# Designing a helical minibinder against a carboxypeptidase regulatory-like domain

This site posed a mixed chemical problem. A loop rich in proline and aliphatic residues lay beside strands and turns bearing exposed glutamates, so one small helical protein had to suit both greasy and charged surfaces. The target was a carboxypeptidase regulatory-like domain-containing protein from Betaproteobacteria. All structures and outcomes here were predicted by a model, and none was tested experimentally.

Target sequence: MKFRKLIILAFFCIQSPPVLAVEPEILEYRGVKYVSGGMNEAERKKMDKLASRFPMHMVLTSTAVDGPIEGALVTVKNLSGDVILQEESQGPLFFVEVVGGRYTVEATYNGQTLTETKDLTGRRYLRLRFKFAE

Starting binder: SEMREIFRLVAEVTRLRARAMELFRELRGRGVEEEEREFRRTYRHVARAYNNAKSPEEALRILRAYVEYLRSTVEALEALARQ

A model of the two together, with the target as the first chain:
């Protein structure tokens, strides 16, 4: 009996290391709320639950990378050309809380800059796709 | 055992991180915004590195370094909060 208890305790200790949770966090840049993430399945599920709270949705991918990317510099400009947000992506998904209007978004990844201009007026969501080649 | 030490260090990380987050909240508007962003980015990088560690030795090295970072950060924030 004592020998079996020691074996059970040893297996329990070895097989179950704790995990540090990595969760998408809603952050602010000069009063503009945003969230980025989705580097794994758990993060993507949490991003999906947050999606309805943010009118602007971006997807950032690369044909040169097998899997999700992060670290793209995202710059959101309003109609006047003012930078309202400039932050690095934390995964392939990037959501921004914006009011209605026209926005230009620049995304830079590995020296490649892609630009999209979209108008949110009269829409519930604005979707932008950035597919990098490098 | 190495596993027991990993559990202990993860608990310490959790406690220290919670304290740092509380201090950043108290200090909002006092010029620590860039420091808070860096603090949050550092956690994501460390947590991913720890979760992907290939050995107990690597996990311990990551956790010990991060605990020291957290202790230094909390100490600096507490000093600032007393001003």
């Amino acid at each position: 009996m004592k020998f079996r208890k020691l074996i059970i305790l040893a297996f329990f200790c070895i097989q179950s290391p704790p995990v540090l949770a990595v969760e998408p966090e809603i952050l602010e840049y000069r009063g503009v709320k945003y969230v980025s993430g989705g580097m794994n399945e758990a993060e993507r599920k949490k991003m999906d639950k947050l999606a309805s709270r943010f009118p602007m949705h971006m997807v950032l991918t690369s044909t040169a990378v097998d899997g999700p990317i992060e670290g793209a510099l995202v710059t959101v400009k309003n109609l006047s050309g003012d930078v309202i947000l400039q932050e690095e992506s934390q995964g392939p998904l990037f959501f921004v809380e914006v009011v209605g209007g026209r926005y230009t978004v620049e995304a830079t990844y590995n020296g490649q800059t892609l630009t999209e201009t979209k108008d949110l007026t009269g829409r519930r969501y604005l979707r932008l796709r950035f597919k990098f080649a490098e | 055992s190495e596993m027991r030490e990993i559990f202990r260090l993860v608990a310490e990380v959790t406690r220290l991180r919670a304290r740092a987050m509380e201090l950043f909240r108290e200090l909002r508007g006092r010029g620590v915004e860039e420091e808070e962003r860096e603090f949050r980015r550092t956690y994501r990088h460390v947590a991913r590195a720890y979760n992907n560690a290939k050995s107990p030795e690597e996990a311990l090295r990551i956790l010990r370094a991060y605990v020291e970072y957290l202790r230094s950060t909390v100490e600096a924030l507490e000093a600032l909060a007393r001003q």

At the start, binder helix 1 rested on target Pro17 and Pro18. Helix 2 followed the same loop past target Leu20 and Ala21 and presented arginines to the glutamates. Each trial applied swaps to the incumbent, the best design so far. Residues belong to the binder unless identified as the target's.

## Helix 2 and its surroundings

In trial 1, Arg44Tyr + Tyr50Ile ranked far worse than the starting design. Arg44 had formed a salt bridge with target Glu43, while Tyr50 had covered target Pro18 and Leu20 and hydrogen-bonded to the backbone of that proline. The variant could not be placed reliably, and the blame could not be divided between the swaps.

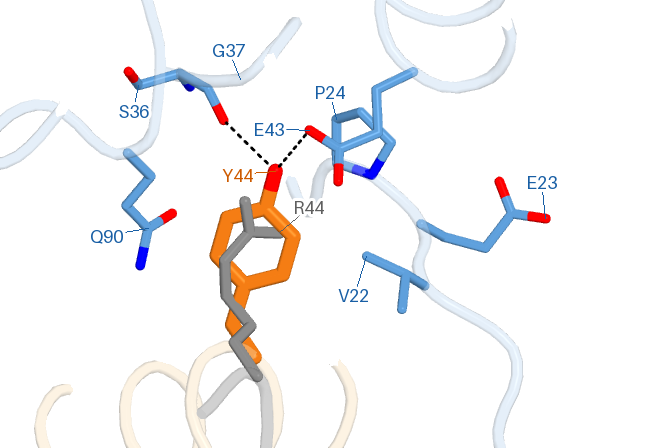
Arg44Tyr near target Val22, Glu23, Glu43 and Gln90, with the old side chain gray, the new one orange and target residues blue. Only one of the repeated predictions is pictured each time, with dashes for its possible hydrogen bonds; the text goes by what most predictions agree on, which may be fewer bonds.

Arg4Ala + Thr14Asp + Glu35Asp, in trial 2, left predicted affinity about level. None of the original side chains had held a steady contact, and of the replacements only Asp14 grazed the target, at Leu20. The starting design remained the incumbent.

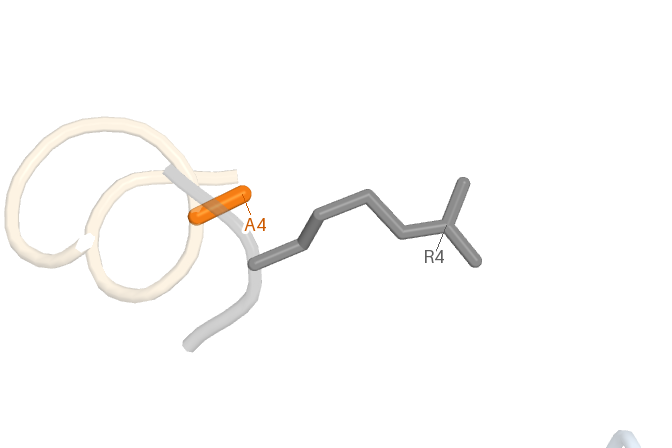
Arg4Ala, with no target residue near enough to be drawn.

Trial 3, Thr14Asp + Asn52Asp + Ala59Lys, outperformed the incumbent in silico and was carried forward. Lys59 on helix 3 lay against target Pro17, which the short alanine had not reached, while neither aspartate made a lasting contact. The pose also shifted, giving Arg41 a salt bridge to target Glu88 and costing Arg44 its hydrogen bonds to target Glu23 and Gln90. No swap could be credited alone.

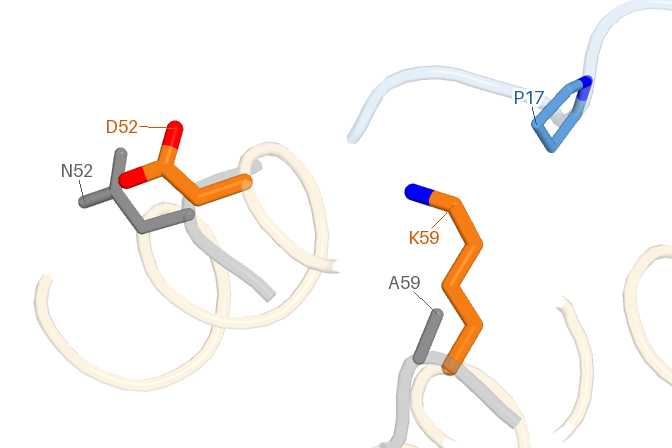
Ala59Lys and Asn52Asp, shown with target Pro17.

With Arg28Gly + Glu33Asp in trial 4, predicted affinity rose sharply, and both swaps were kept. Asp33 on helix 2 formed a salt bridge with target Arg30, where the longer glutamate had found no steady partner. Loop position 28 stayed off the target. The new charge pair may have helped, as may glycine's freedom to turn, but their effects were not separated.

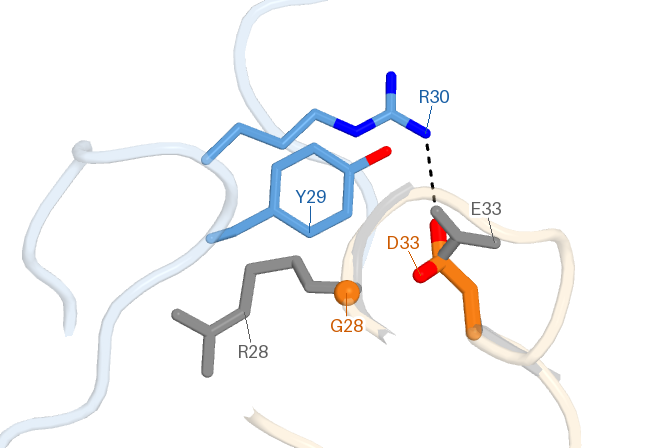
Glu33Asp and Arg28Gly, shown with target Tyr29 and Arg30.

## The acidic face and the adjoining loop

Trial 5 introduced Arg37His + Tyr50His, which proved far inferior by the score. Arg37 had lain across target Glu87 and Glu88, pairing with the former and hydrogen-bonding to the backbone of target Gln86. The shorter, largely neutral histidine kept just a hydrogen bond to target Glu87. His50 retained the backbone bond to target Pro18 but no longer packed against that residue. Either loss could have mattered.

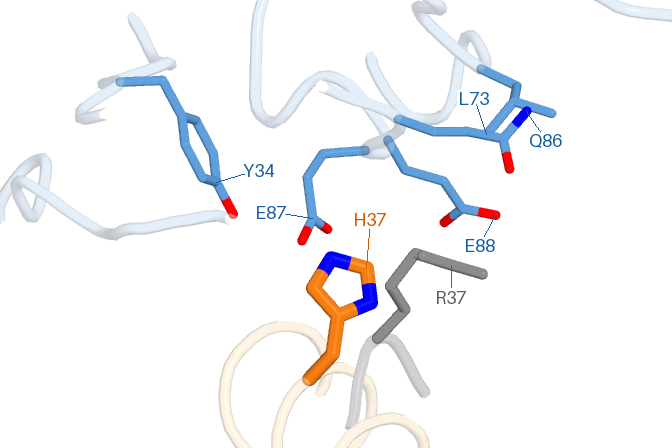
Arg37His among target Leu73, Gln86, Glu87 and Glu88.

By the model, Arg37Asp + Arg40Leu + Tyr50Leu made trial 6 much less likely to bind. No dependable pose emerged. The swaps removed the arginines paired with target Glu87 and Glu25, along with the tyrosine that capped the loop. Placing an acid at position 37 probably added repulsion as well.

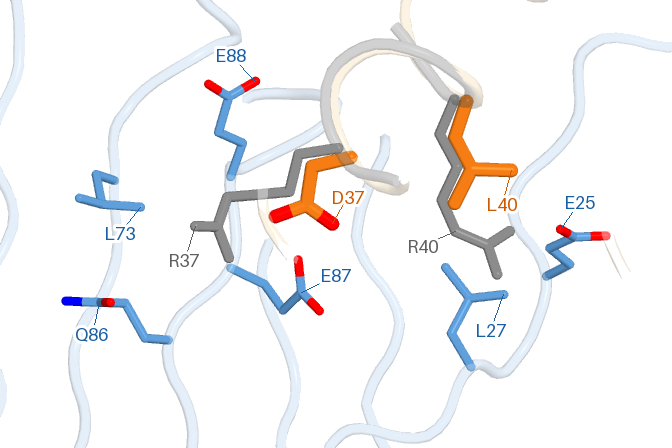
Arg37Asp and Arg40Leu, laid onto the earlier design's pose, near target Glu25, Leu27, Glu87 and Glu88.

Arg44Tyr, tested alone in trial 7, ranked far worse. In this incumbent, Arg44 paired with target Glu70. Tyrosine nestled against target Val22, Glu43 and Gln90 and made hydrogen bonds there, but the salt bridge was gone and Arg37 lost part of its hold on the strand. Positive charge appeared to be worth more here than added packing.

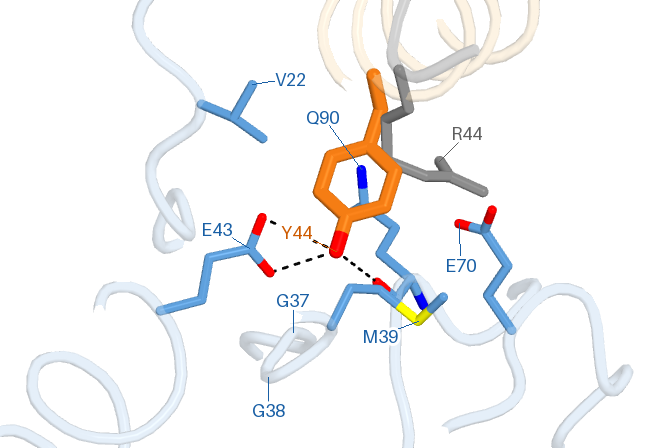
Arg44Tyr surrounded by target Val22, Glu43, Glu70 and Gln90.

Predicted affinity fell steeply in trial 8, with Met3Leu + Arg40Gln + Asn51Gln. Met3 had touched target Ser16 and Pro17, Arg40 had paired with target Glu25, and Asn51 had hydrogen-bonded to the backbone of target Leu20. Glutamine lacks arginine's charge and holds its amide farther out than asparagine, but without a trustworthy pose the cause remained open.

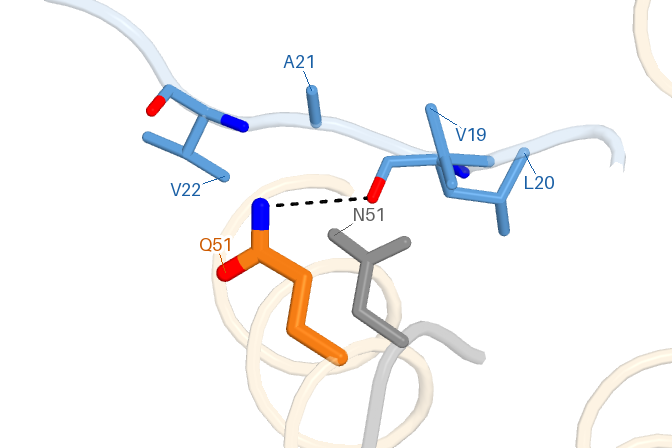
Asn51Gln beside target Val19, Leu20, Ala21 and Val22.

Trial 9, Arg41Glu, underperformed in silico by a wide margin. The salt bridge to target Glu88 disappeared, and the glutamate found no partner. Asp33 also parted from target Arg30, and Arg37 lost some of its strand contacts. Reversing a charge opposite an acidic patch seemed to unsettle this whole end of helix 2.

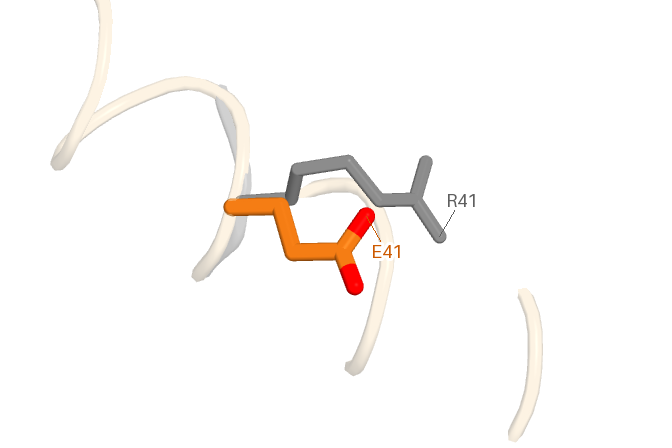
Arg41Glu, with the old binder laid onto the new pose and no target residue close enough to appear.

Ile6Asn + Arg48Ser, in trial 10, was markedly inferior by the score. Asn6 still met target Pro18, though a polar amide is a poorer match for a proline ring. Arg48 had reached target Val22, Glu43 and Glu70, and serine engaged none of them. Those lost salt bridges were a plausible cause, though not an isolated one.

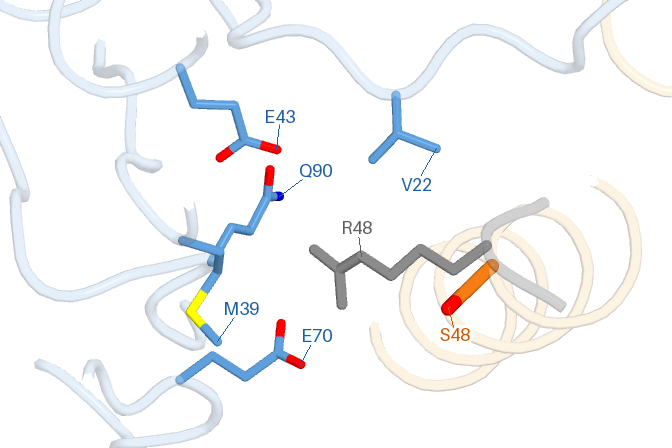
Arg48Ser facing target Val22, Met39, Glu43 and Glu70.

## Helix 1 and the middle of helix 2

Val10Ala ranked about the same in trial 11 and was not adopted. Valine had touched target Pro18 and Leu20, whereas alanine reached only the proline. The contact with the leucine apparently contributed little.

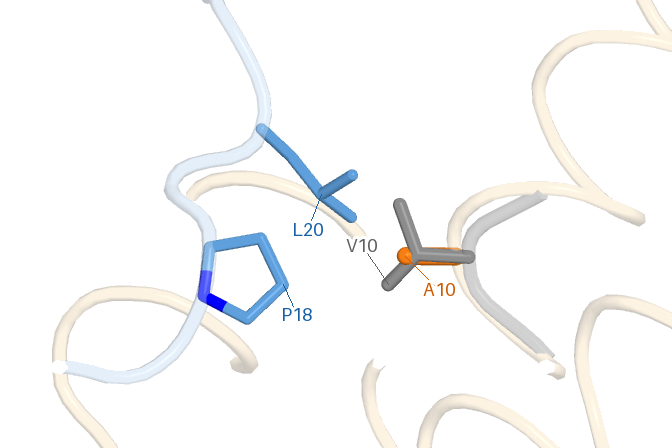
Val10Ala next to target Pro18 and Leu20.

In trial 12, Glu36Ala was more likely to bind, by the model, and became the incumbent. Neither side chain contacted the target steadily, so the effect was presumably indirect. Arg40, a helical turn away, gained a salt bridge to target Glu87 and left target Leu27, while Arg48 let go of target Val22 and Glu43. Removing an acid may have freed Arg40 or eased repulsion from the target's glutamates.

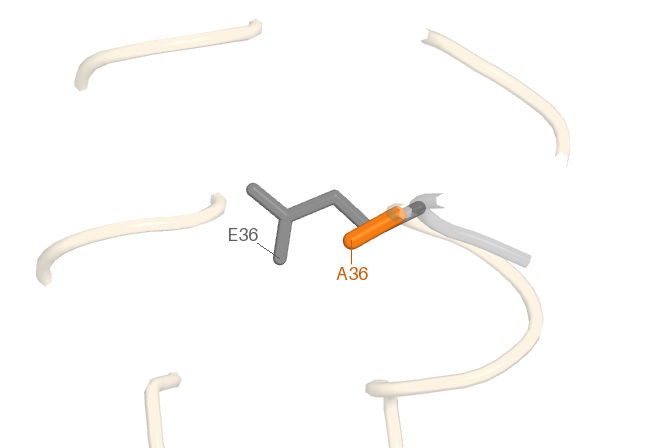
Glu36Ala, with no target residue within drawing range.

Trial 13 combined Val10Ala + Arg48Ala + Asn51Glu, and predicted affinity fell a long way. The salt bridge from position 48 to target Glu70 vanished, as did the hydrogen bond from position 51 to target Leu20. Unlike asparagine, a charged glutamate cannot donate such a bond. Helix 1 lost its hold on the target prolines, with Ala10 meeting target Val19 instead. Since Val10Ala had been tolerated earlier, suspicion fell on the other swaps.

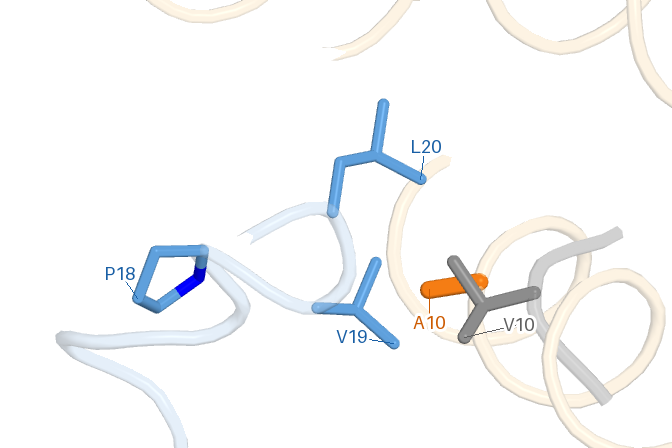
Val10Ala alongside target Pro18, Val19 and Leu20.

## Helix 2 along the loop backbone and the glutamates

Tyr43Leu, the sole swap in trial 14, ranked far below the incumbent. Tyrosine had rested on target Ala21 and hydrogen-bonded to its backbone. Leucine, shorter and without a hydroxyl, did neither. New contacts from Arg17 to target Glu25 and from Tyr66 to target Leu20 did not compensate, suggesting that this spot needed more than hydrophobic bulk.

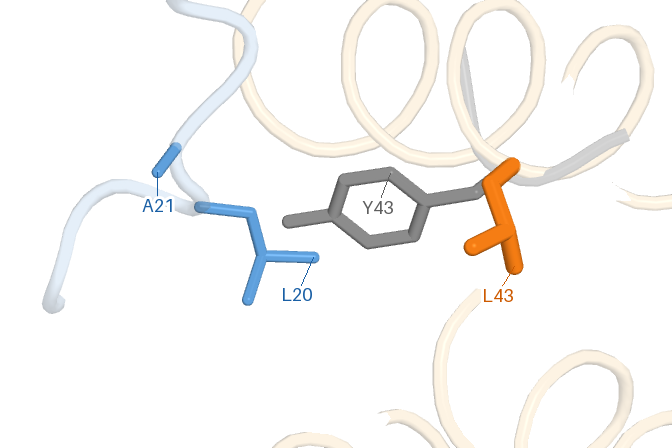
Tyr43Leu opposite target Leu20 and Ala21.

Arg37Glu + Arg44Asn underperformed heavily in silico in trial 15. Glu37 made none of the arginine's contacts with target Leu73, Gln86, Glu87 and Glu88. Asn44 gave up target Glu70 for target Val22 and the backbone of target Glu23. Asp33 and Arg40 lost their salt bridges too, consistent with a loosened charge network.

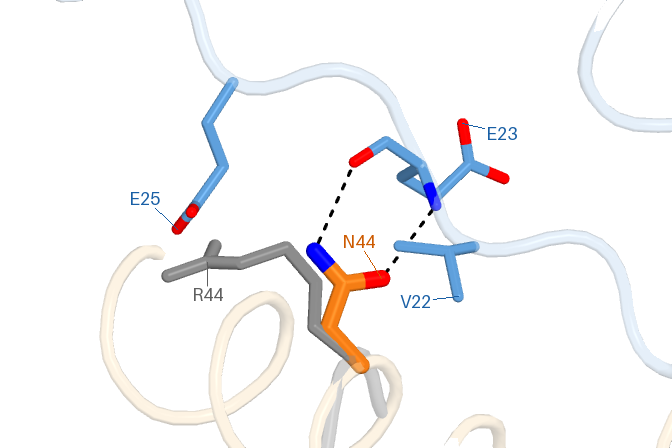
Arg44Asn near target Val22, Glu23 and Glu25, with the old binder laid onto the new pose.

The model found trial 16, Tyr43Thr + Arg44His + Arg48His, far less likely to bind. Thr43 fell short of target Ala21. Where the arginines had been paired with target Glu70, His44 offered only a hydrogen bond, and His48 merely brushed target Val22. Histidine again seemed a poor substitute for arginine, although losing Tyr43 could alone have explained the result.

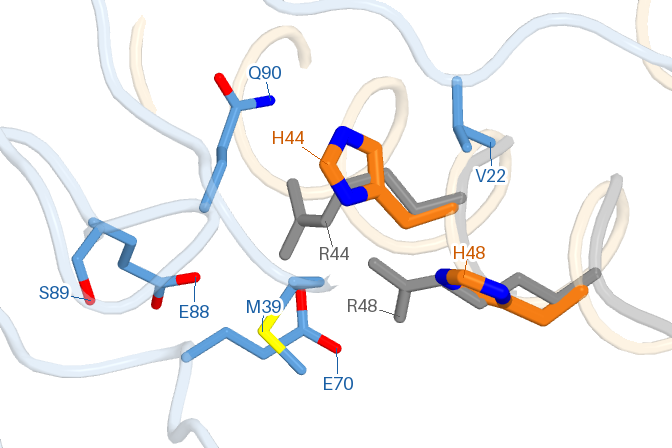
Arg44His and Arg48His, shown with target Val22, Glu70 and Gln90.

Trial 17, Arg40His + Ala47Val + Arg48Asn, was also much inferior by the score. His40 settled on target Leu27 instead of pairing with target Glu87, and Asn48 had no steady contact in place of the bridge to target Glu70. Val47 extended its packing from target Leu20 to Val22, but Arg37 lost its salt bridge. Extra nonpolar contact apparently could not offset the missing charge pairs.

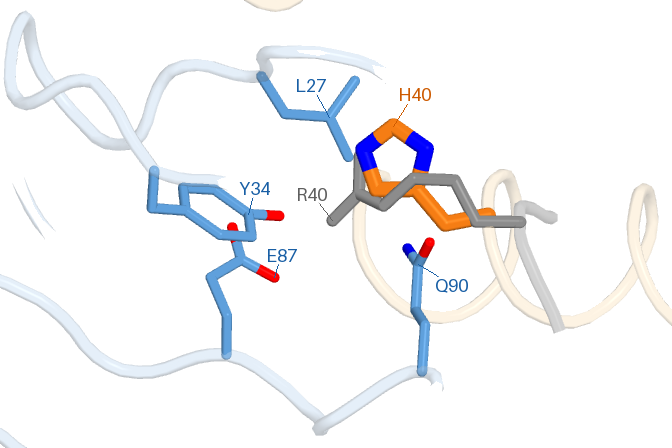
Arg40His among target Leu27, Tyr34, Glu87 and Gln90.

For Ala47Leu + Asn51Val in trial 18, predicted affinity dropped sharply. Leu47 touched target Leu20 as alanine had, but Val51 could not hydrogen-bond to that residue's backbone. The pose moved, and Tyr43 no longer packed against target Ala21. Crowding at position 47, the missing amide at 51, or both may have been responsible.

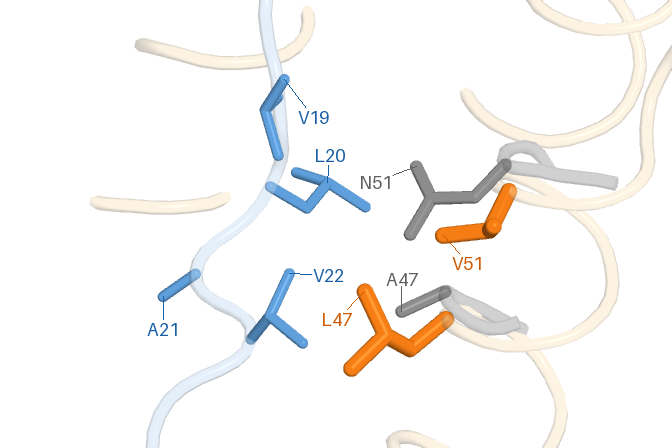
Ala47Leu and Asn51Val along target Val19, Leu20, Ala21 and Val22.

Arg40Met + Tyr50Arg + Asn51Phe ranked far worse in trial 19. The swaps removed a partner of target Glu87, the ring covering target Pro18 through Leu20, and the amide bonded to the loop backbone. The model could not settle on a pose, so their separate effects were unknown.

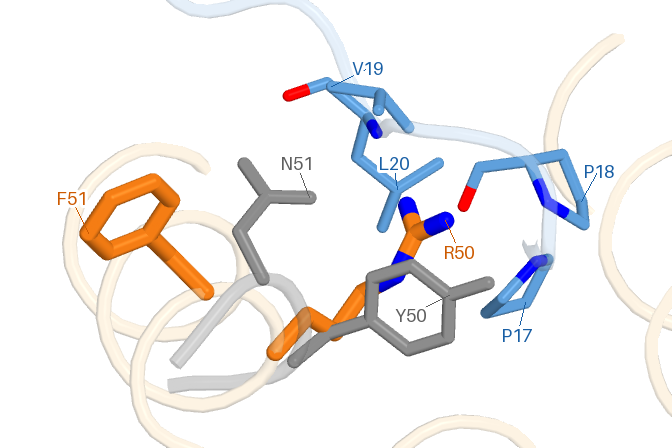
Tyr50Arg and Asn51Phe, laid onto the earlier design's pose, beside target Pro17, Pro18, Val19 and Leu20.

## The assembled interface

The best design came from trial 12 and carried Thr14Asp + Arg28Gly + Glu33Asp + Glu36Ala + Asn52Asp + Ala59Lys. It ranked far better than the start, and its interface was predicted with confidence.

Final binder: SEMREIFRLVAEVDRLRARAMELFRELGGRGVDEEAREFRRTYRHVARAYNDAKSPEEKLRILRAYVEYLRSTVEALEALARQ

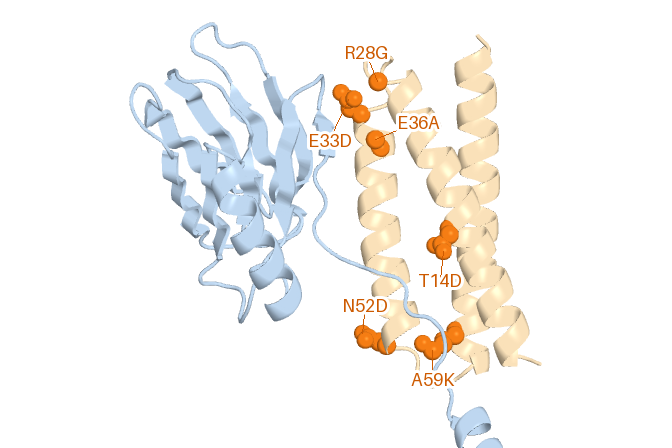
The final complex, with the target pale blue, the binder pale orange and side chains that differ from the start as orange spheres.

## What the target wants

The predictions favored long, positive side chains facing the target's glutamates: Arg37 and Arg40 at target Glu87, Arg41 at target Glu88, and Arg44 and Arg48 at target Glu70. Arg41 and Arg44 had the firmest support, having been tested alone. Alanine was preferred to glutamate at position 36, and Asp33 supplied a partner for target Arg30.

Along the target loop, the model favored nonpolar cover combined with hydrogen bonds to the backbone: Tyr43 at target Ala21, Tyr50 at target Pro18 and Asn51 at target Leu20. Only Tyr43 was isolated among these. Met3, Ile6, Phe7, Val10 and Lys59 covered the target prolines, with alanine tolerated at position 10, and the small Ala47 sat against target Leu20.

The predictions argued against replacing the interface arginines with acids or neutral residues, even for extra packing, and against removing the loop's hydrogen-bond partners. Every gain came from changing positions that had previously made no steady contact, while the residues already at the interface were kept.